User: The target is the molybdopterin synthase sulfur carrier subunit from Nitrosomonadales.

Target sequence: MQIKILYFGRPSENLKLSDEMVEVPSDISTLSELLAWLRLRGDNWAQELTEARVRCAINQEFSAWTAEIRDKDEVALFSPISGG

Starting minibinder: SRIERIARKVLRYVRRKYGEKAEDYFELILNILEGLGKLEELAEEEIGDEEVDEITDEELEELFMRFLREALKQKGERQRWARRLYRVVERARQ

Structure prediction before any mutation:
């Protein structure tokens, strides 16, 4: 399936990426699984993209990590405003 | 940082006045403005160098509206997120 991922805030700054189109493996169906798959890209991805530090949304609706993703979805990943 | 403390105070105000949904959208709006380098600039324009603990609810509303209006000037995906917040706020005002 193909989706668009938008990155805002700290993930965007630290990964140096604002958005991307990705071909997601067919055995990945939830936001939690998508996040785990993105974390495999490298150490900085694994460090920035954790369910504890990042919030998610699908098509401009804030979502639980158990939510299913579908072909052509727009997924947003962002951190809360850092408290410092 | 002072700007992060201001942002959190505006977030708490938005939750109190407009609800959790508005707060959620506004947090993403703050991320957009921070990425554009506009967050500190707009805060300074609205409240100067006032101490964070002295910021009044009237000033928090002014900051919120200024941030929302700036986000509404963006294009594409960023503007669509700002429009979602605008609708939530307008529904809460009814």
């Amino acid at each position: 399936m193909q989706i668009k991922i938008l990155y805002f805030g700290r993930p965007s700054e630290n990964l140096k990426l604002s958005d991307e189109m990705v071909e997601v493996p067919s055995d990945i169906s939830t936001l939690s699984e998508l996040l785990a798959w993105l974390r495999l890209r490298g150490d900085n991805w694994a460090q920035e993209l954790t369910e504890a530090r990042v919030r998610c949304a699908i098509n401009q609706e804030f979502s639980a990590w158990t939510a299913e993703i579908r072909d052509k979805d727009e997924v947003a990943l962002f951190s809360p405003i850092s408290g410092g | 940082s002072r700007i992060e403390r201001i942002a959190r105070k505006v977030l708490r105000y938005v939750r109190r006045k407009y609800g959790e949904k508005a707060e959620d959208y506004f947090e993403l709006i703050l991320n957009i403005l921070e990425g554009l380098g506009k967050l500190e600039e707009l805060a300074e324009e609205e409240i100067g160098d006032e101490e964070v603990d002295e910021i009044t609810d009237e000033e928090l509303e002014e900051l919120f509206m200024r941030f929302l209006r700036e986000a509404l000037k963006q294009k594409g995906e960023r503007q669509r997120w700002a429009r979602r917040l605008y609708r939530v706020v307008e529904r809460a005002r009814q």

Advisor: All structures and outcomes here are computed rather than measured, with each effect judged by comparing the scores of predicted interfaces.

User: What does E4→P/D24→V do to the binder?

Advisor: It is predicted to impair binding, so the starting design remains the current lead. Binder E4, in helix 1, lies against target S82 and G83, while binder D24, in helix 2, forms a salt bridge with target R55 and contacts F62. Proline may disturb the helix and valine cannot pair with arginine, but the candidate has no reliable placement, and either could be responsible.

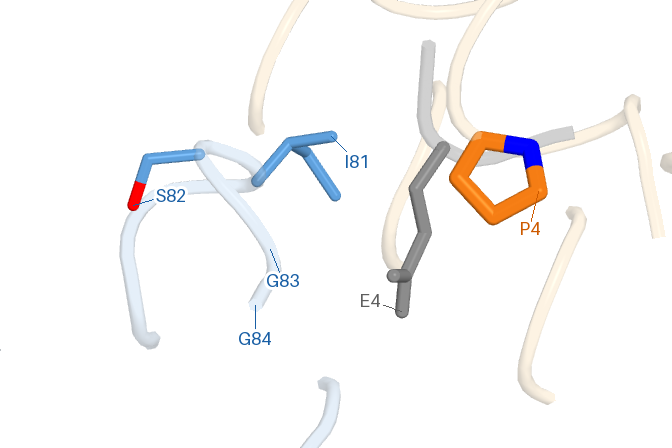
Binder E4→P near target I81 to G84, with the old side chain gray, the new one orange and target residues blue. Dashes in these pictures mark polar contacts in a single prediction; a bond that most other predictions lack is treated as absent in the text.

User: And E4→K/R80→N?

Advisor: This pair is predicted to be neutral and is not kept. Binder K4 only grazes target I81, and position 80, in helix 5, trades a salt bridge with target E74 for a faint touch on Q60. New contacts may compensate: binder E27 rests against target I81, and binder R78 hydrogen-bonds to the backbone of target Y7.

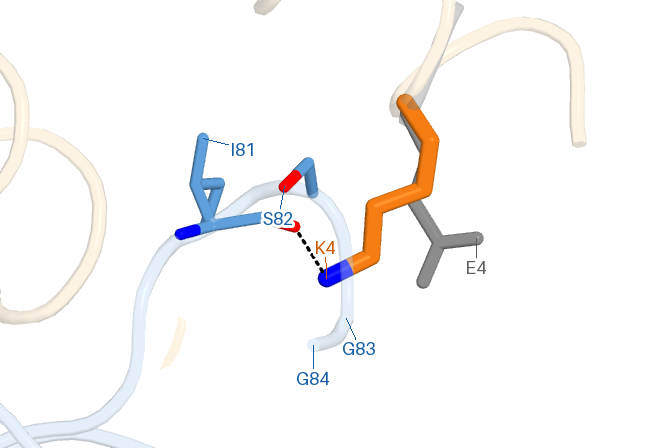
Binder E4→K beside target I81 to G84.

User: How does R8→Y/D24→T fare?

Advisor: It scores below the current lead. Binder R8, in helix 1, normally hydrogen-bonds to the backbone of target G83, and threonine at 24 lacks the charge that complements target R55. Either change could matter, since the new contacts are uncertain.

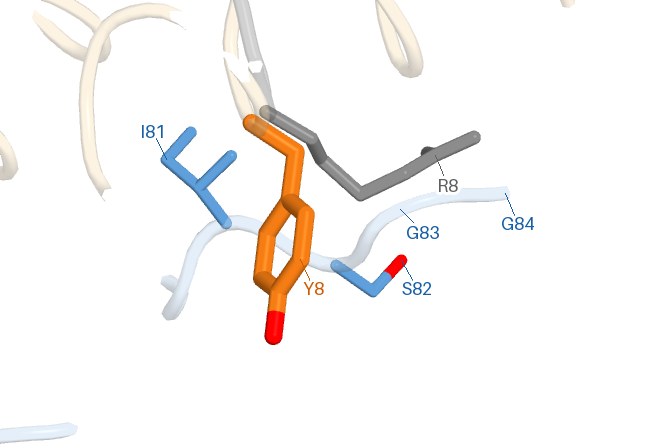
Binder R8→Y with target I81 to G84.

User: What about E4→S/E77→R?

Advisor: The candidate scores level with the current lead, which stays. Binder S4 makes no lasting contact. In helix 5, binder R77 still meets target L6 but gives up the salt bridge to target K4. Removing a negative charge near target E74 may offset that loss.

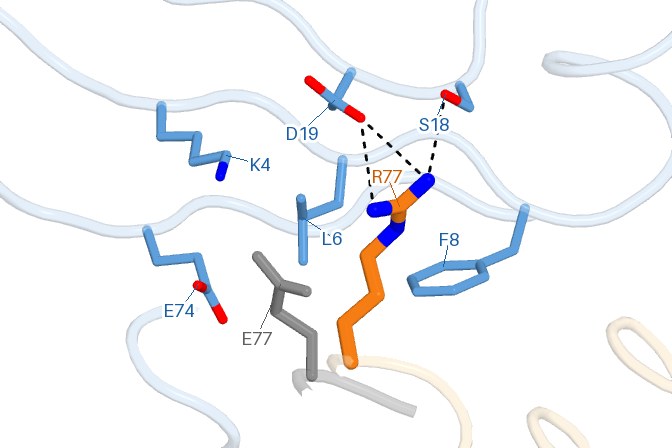
Binder E77→R among target K4, L6, F8 and E74.

User: What happens with E4→Q/W81→L?

Advisor: It is predicted to destabilize the complex greatly. Binder W81, in helix 5, covers target A57, Q60, F62 and A76. The candidate cannot be placed confidently. As position 4 has tolerated other residues, the likelier cause is that leucine cannot replace the broad tryptophan ring.

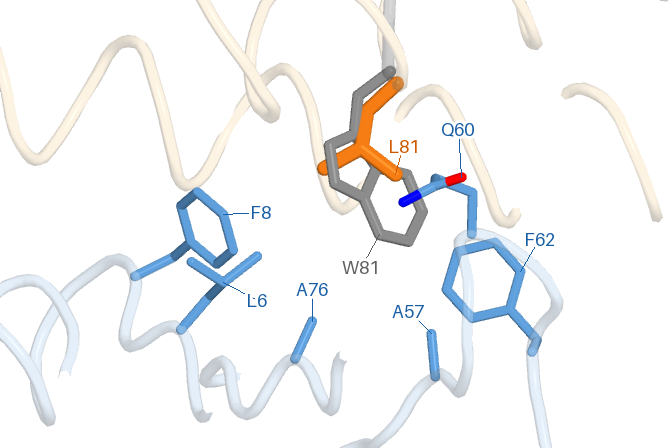
Binder W81→L facing target A57, Q60, F62 and A76.

User: And D24→Y alone?

Advisor: This is predicted to be strongly deleterious. No dependable binding arrangement remains. Tyrosine removes the charge that pairs with target R55 and adds bulk beside target F62. Together with the valine and threonine candidates, this suggests the site needs a small acidic residue.

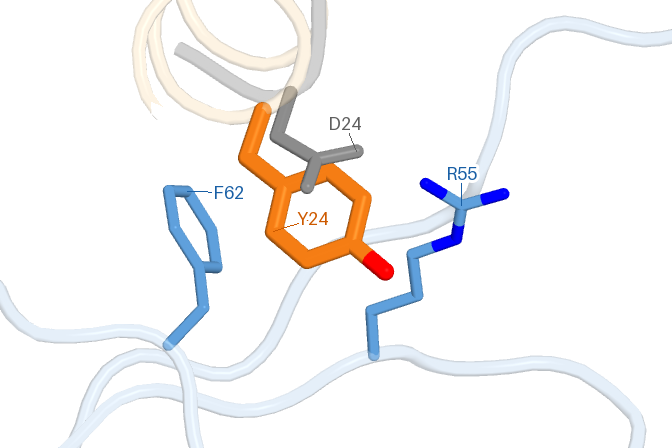
Binder D24→Y beside target R55 and F62.

User: What does Y25→E/E27→D give?

Advisor: It scores far below the current lead. In helix 2, binder Y25 lies against target F62 and hydrogen-bonds to the Q60 backbone, while binder E27 pairs with target R55, contacts P80 and bonds to the I81 backbone. Losing the aromatic ring is a plausible cost, but the new geometry is uncertain and this candidate cannot separate the substitutions.

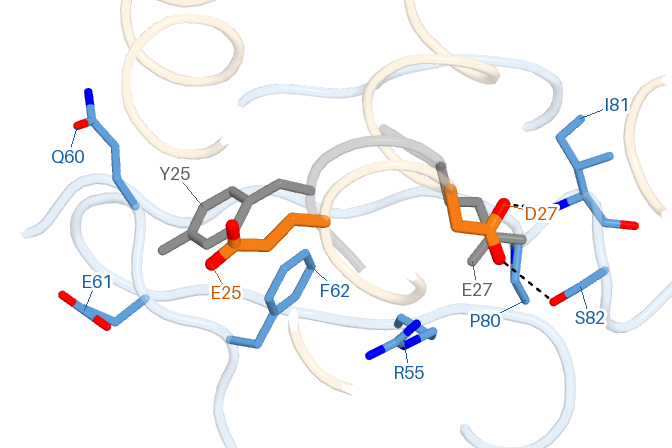
Binder Y25→E/E27→D with target R55, Q60, F62, P80 and I81.

User: How about L28→A?

Advisor: The substitution is predicted to be neutral and is not carried forward. Binder L28, in helix 2, touches target F8 and F78, whereas alanine reaches only F78. Binder E4 also loses target S82. Possibly in compensation, binder W81 meets target F8, and binder R78 bonds to the backbones of target Y7 and S18.

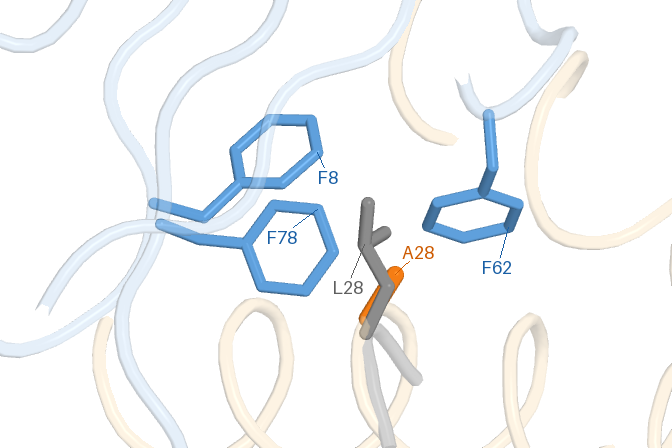
Binder L28→A opposite target F8, F62 and F78.

User: And N31→Q/W81→N?

Advisor: By the score, it is far inferior. Binder N31, in helix 2, sits against target G9 and hydrogen-bonds to the S79 backbone. Glutamine may be too long for that bond, and asparagine at 81 offers little nonpolar surface. Without a trustworthy placement, neither explanation is established.

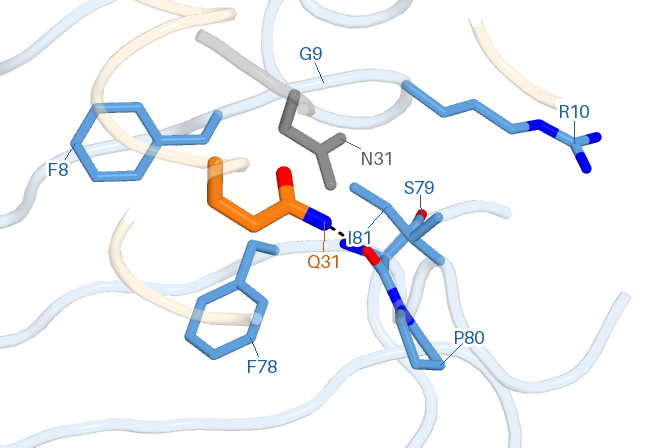
Binder N31→Q near target F8, G9, F78 and S79.

User: What is the effect of E4→V/K17→R?

Advisor: Predicted binding is about unchanged, so the current lead stands. Binder V4 contacts target S82 and G83 just as glutamate does, suggesting the charge is dispensable. Binder position 17, also in helix 1, has no steady contact with either side chain.

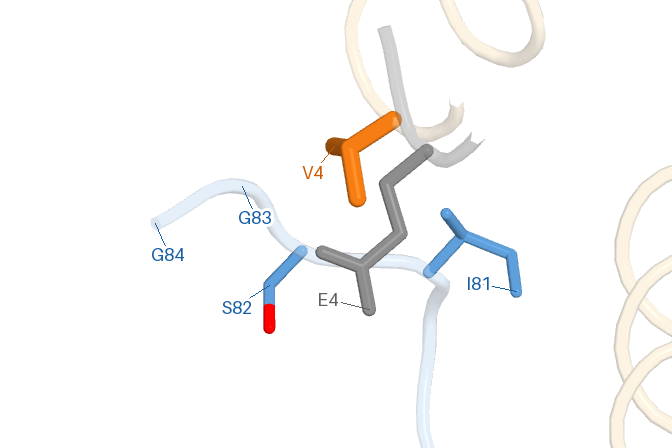
Binder E4→V alongside target I81 to G84.

User: What about S1→I/W81→S?

Advisor: It is predicted to impair binding severely. Binder S1, at the chain's start, merely brushes target G84, whereas serine at 81 removes a large contact surface. The new contacts are unresolved, but poor results with leucine, asparagine and serine all point toward W81, although none isolates it.

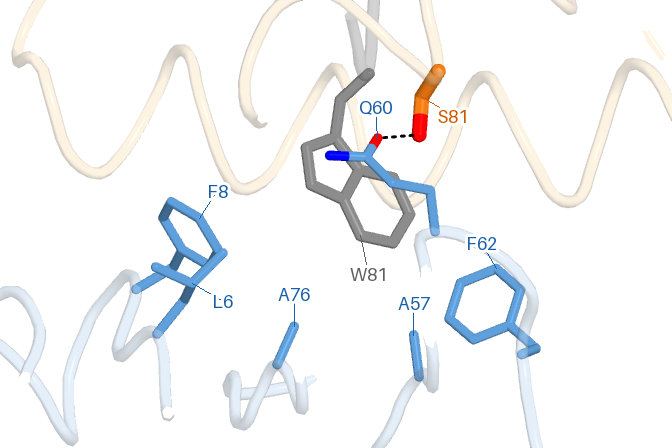
Binder W81→S facing target A57, Q60, F62 and A76.

User: And E4→D/Y25→V?

Advisor: This candidate is inferior by the score. Its position on the target is uncertain. Since binder position 4 accepts varied residues, the likelier cost is at 25, where valine has neither a ring for target F62 nor a hydroxyl for the Q60 backbone.

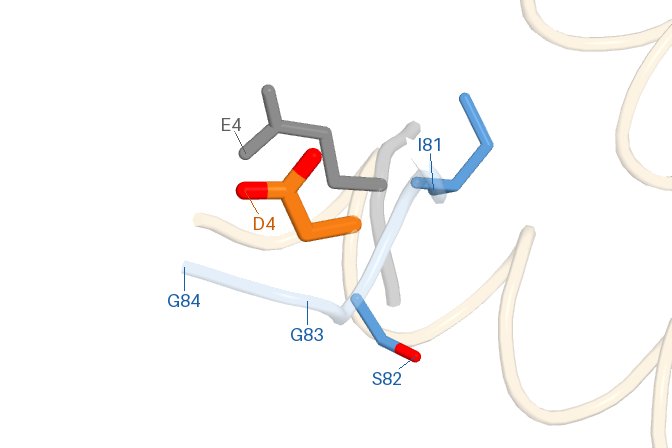
Binder E4→D next to target I81 to G84.

User: How does M65→Q/R78→K compare?

Advisor: It scores above the starting design and becomes the current lead. Binder position 65, in helix 4, has no stable target contact before or after. In helix 5, binder R78 grazes target F8, while K78 makes no lasting contact. These contacts do not explain the gain.

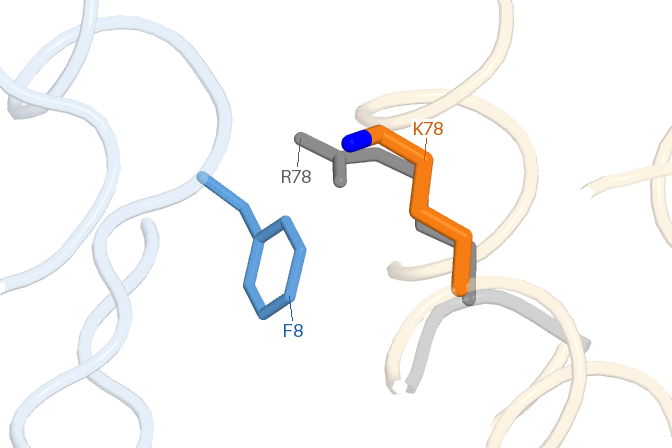
Binder R78→K near target F8.

User: What does R8→K/L30→I do?

Advisor: It is predicted to be neutral and is not kept. Binder R8 only skims target S82 and G83 in the current lead, whereas K8 settles against I81 and S82. Binder position 30, in helix 2, contacts target I81 either way. Binder L11 and E27 gain packing with target I81, and binder N31 gains a bond to target S79, perhaps offset by binder E4 losing its bond to the target G84 backbone.

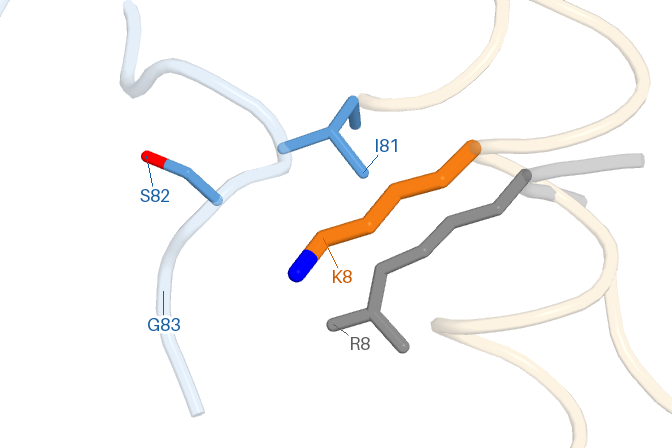
Binder R8→K beside target I81, S82 and G83.

User: And L33→E?

Advisor: This is predicted to be beneficial and joins the current lead. Neither residue at this binder loop position steadily touches the target, so the effect is probably indirect. Binder L11 and E27 gain packing with target I81, binder E77 moves from target K4 and L6 to F8, and binder E4 loses its bond to target G84. Several of these shifts also occur in the preceding neutral candidate, so they do not clearly explain the result.

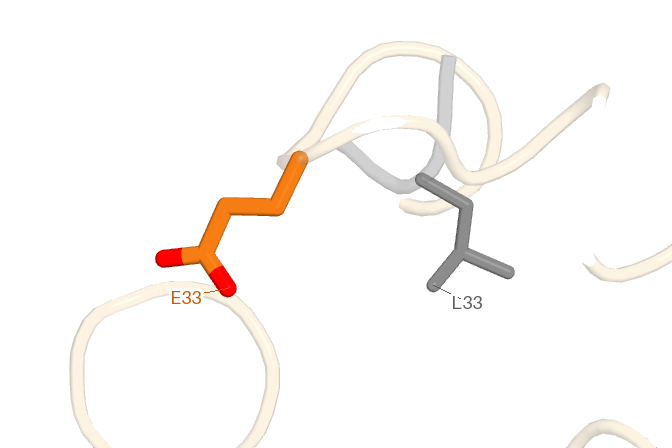
Binder L33→E, with no target residue close enough to draw.

User: What happens with E27→D/L63→I?

Advisor: The pair is predicted to stabilize the complex, and both are kept. Binder D27 gives up the salt bridge to target R55 but retains P80 and I81, adds F78, and hydrogen-bonds to both the backbone and side chain of S82. Binder L11 also reaches target S82, while binder position 63, in helix 4, stays out of steady contact. The shorter acid may fit this target loop better, though its effect is not isolated. Its success here suggests that Y25→E is the main liability in Y25→E/E27→D, although the backgrounds differ.

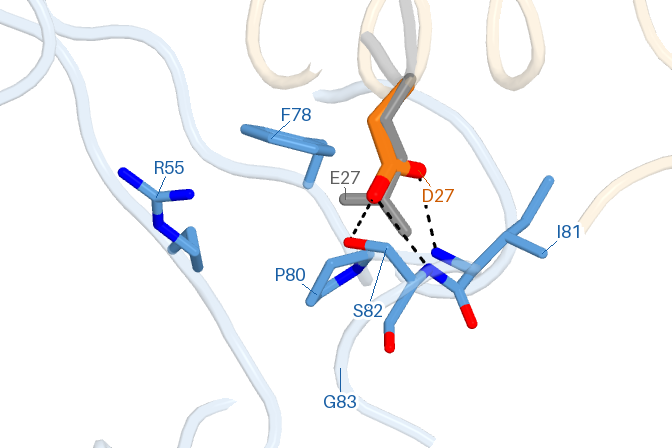
Binder E27→D with target R55, F78, P80, I81 and S82.

User: Which design is best overall?

Advisor: The one carrying E27→D/L33→E/L63→I/M65→Q/R78→K scores far above the start and has a confidently predicted interface.

Its sequence: SRIERIARKVLRYVRRKYGEKAEDYFDLILNIEEGLGKLEELAEEEIGDEEVDEITDEELEEIFQRFLREALKQKGEKQRWARRLYRVVERARQ

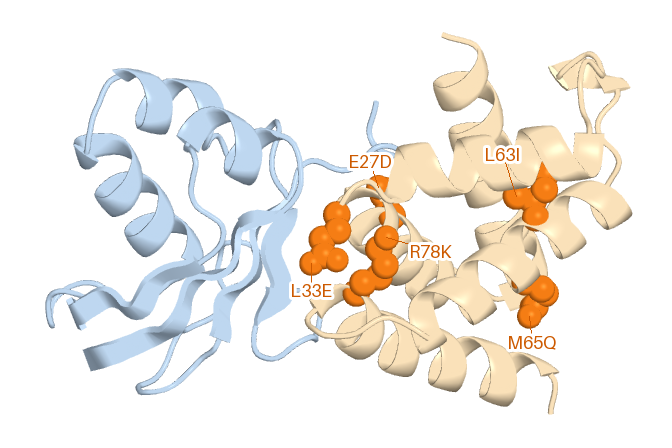
The final complex, with the target pale blue, the binder pale orange and side chains that differ from the start as orange spheres.

User: What does this target want from a binder?

Advisor: The predictions favor an interface carried by binder helices 2 and 5. On helix 2, they favor a small acid at 24 for target R55, tyrosine at 25 for target F62 and Q60, and short polar residues at 27 and 31 to bond with the target loop from S79 to S82. Nonpolar binder L28 and I32 cover target F8, and binder L11 and L30 cover target I81, with alanine tolerated at 28 and isoleucine at 30.

On helix 5, they favor a large aromatic at 81, which ends up against target F8, Q60 and A76. Binder R80 and R84 complement target E74 and E61, though the R80 bridge appears dispensable. Binder position 4 is fairly permissive. The predictions argue against uncharged replacements for binder D24 and, from paired substitutions only, against removing the ring of Y25 or shrinking W81.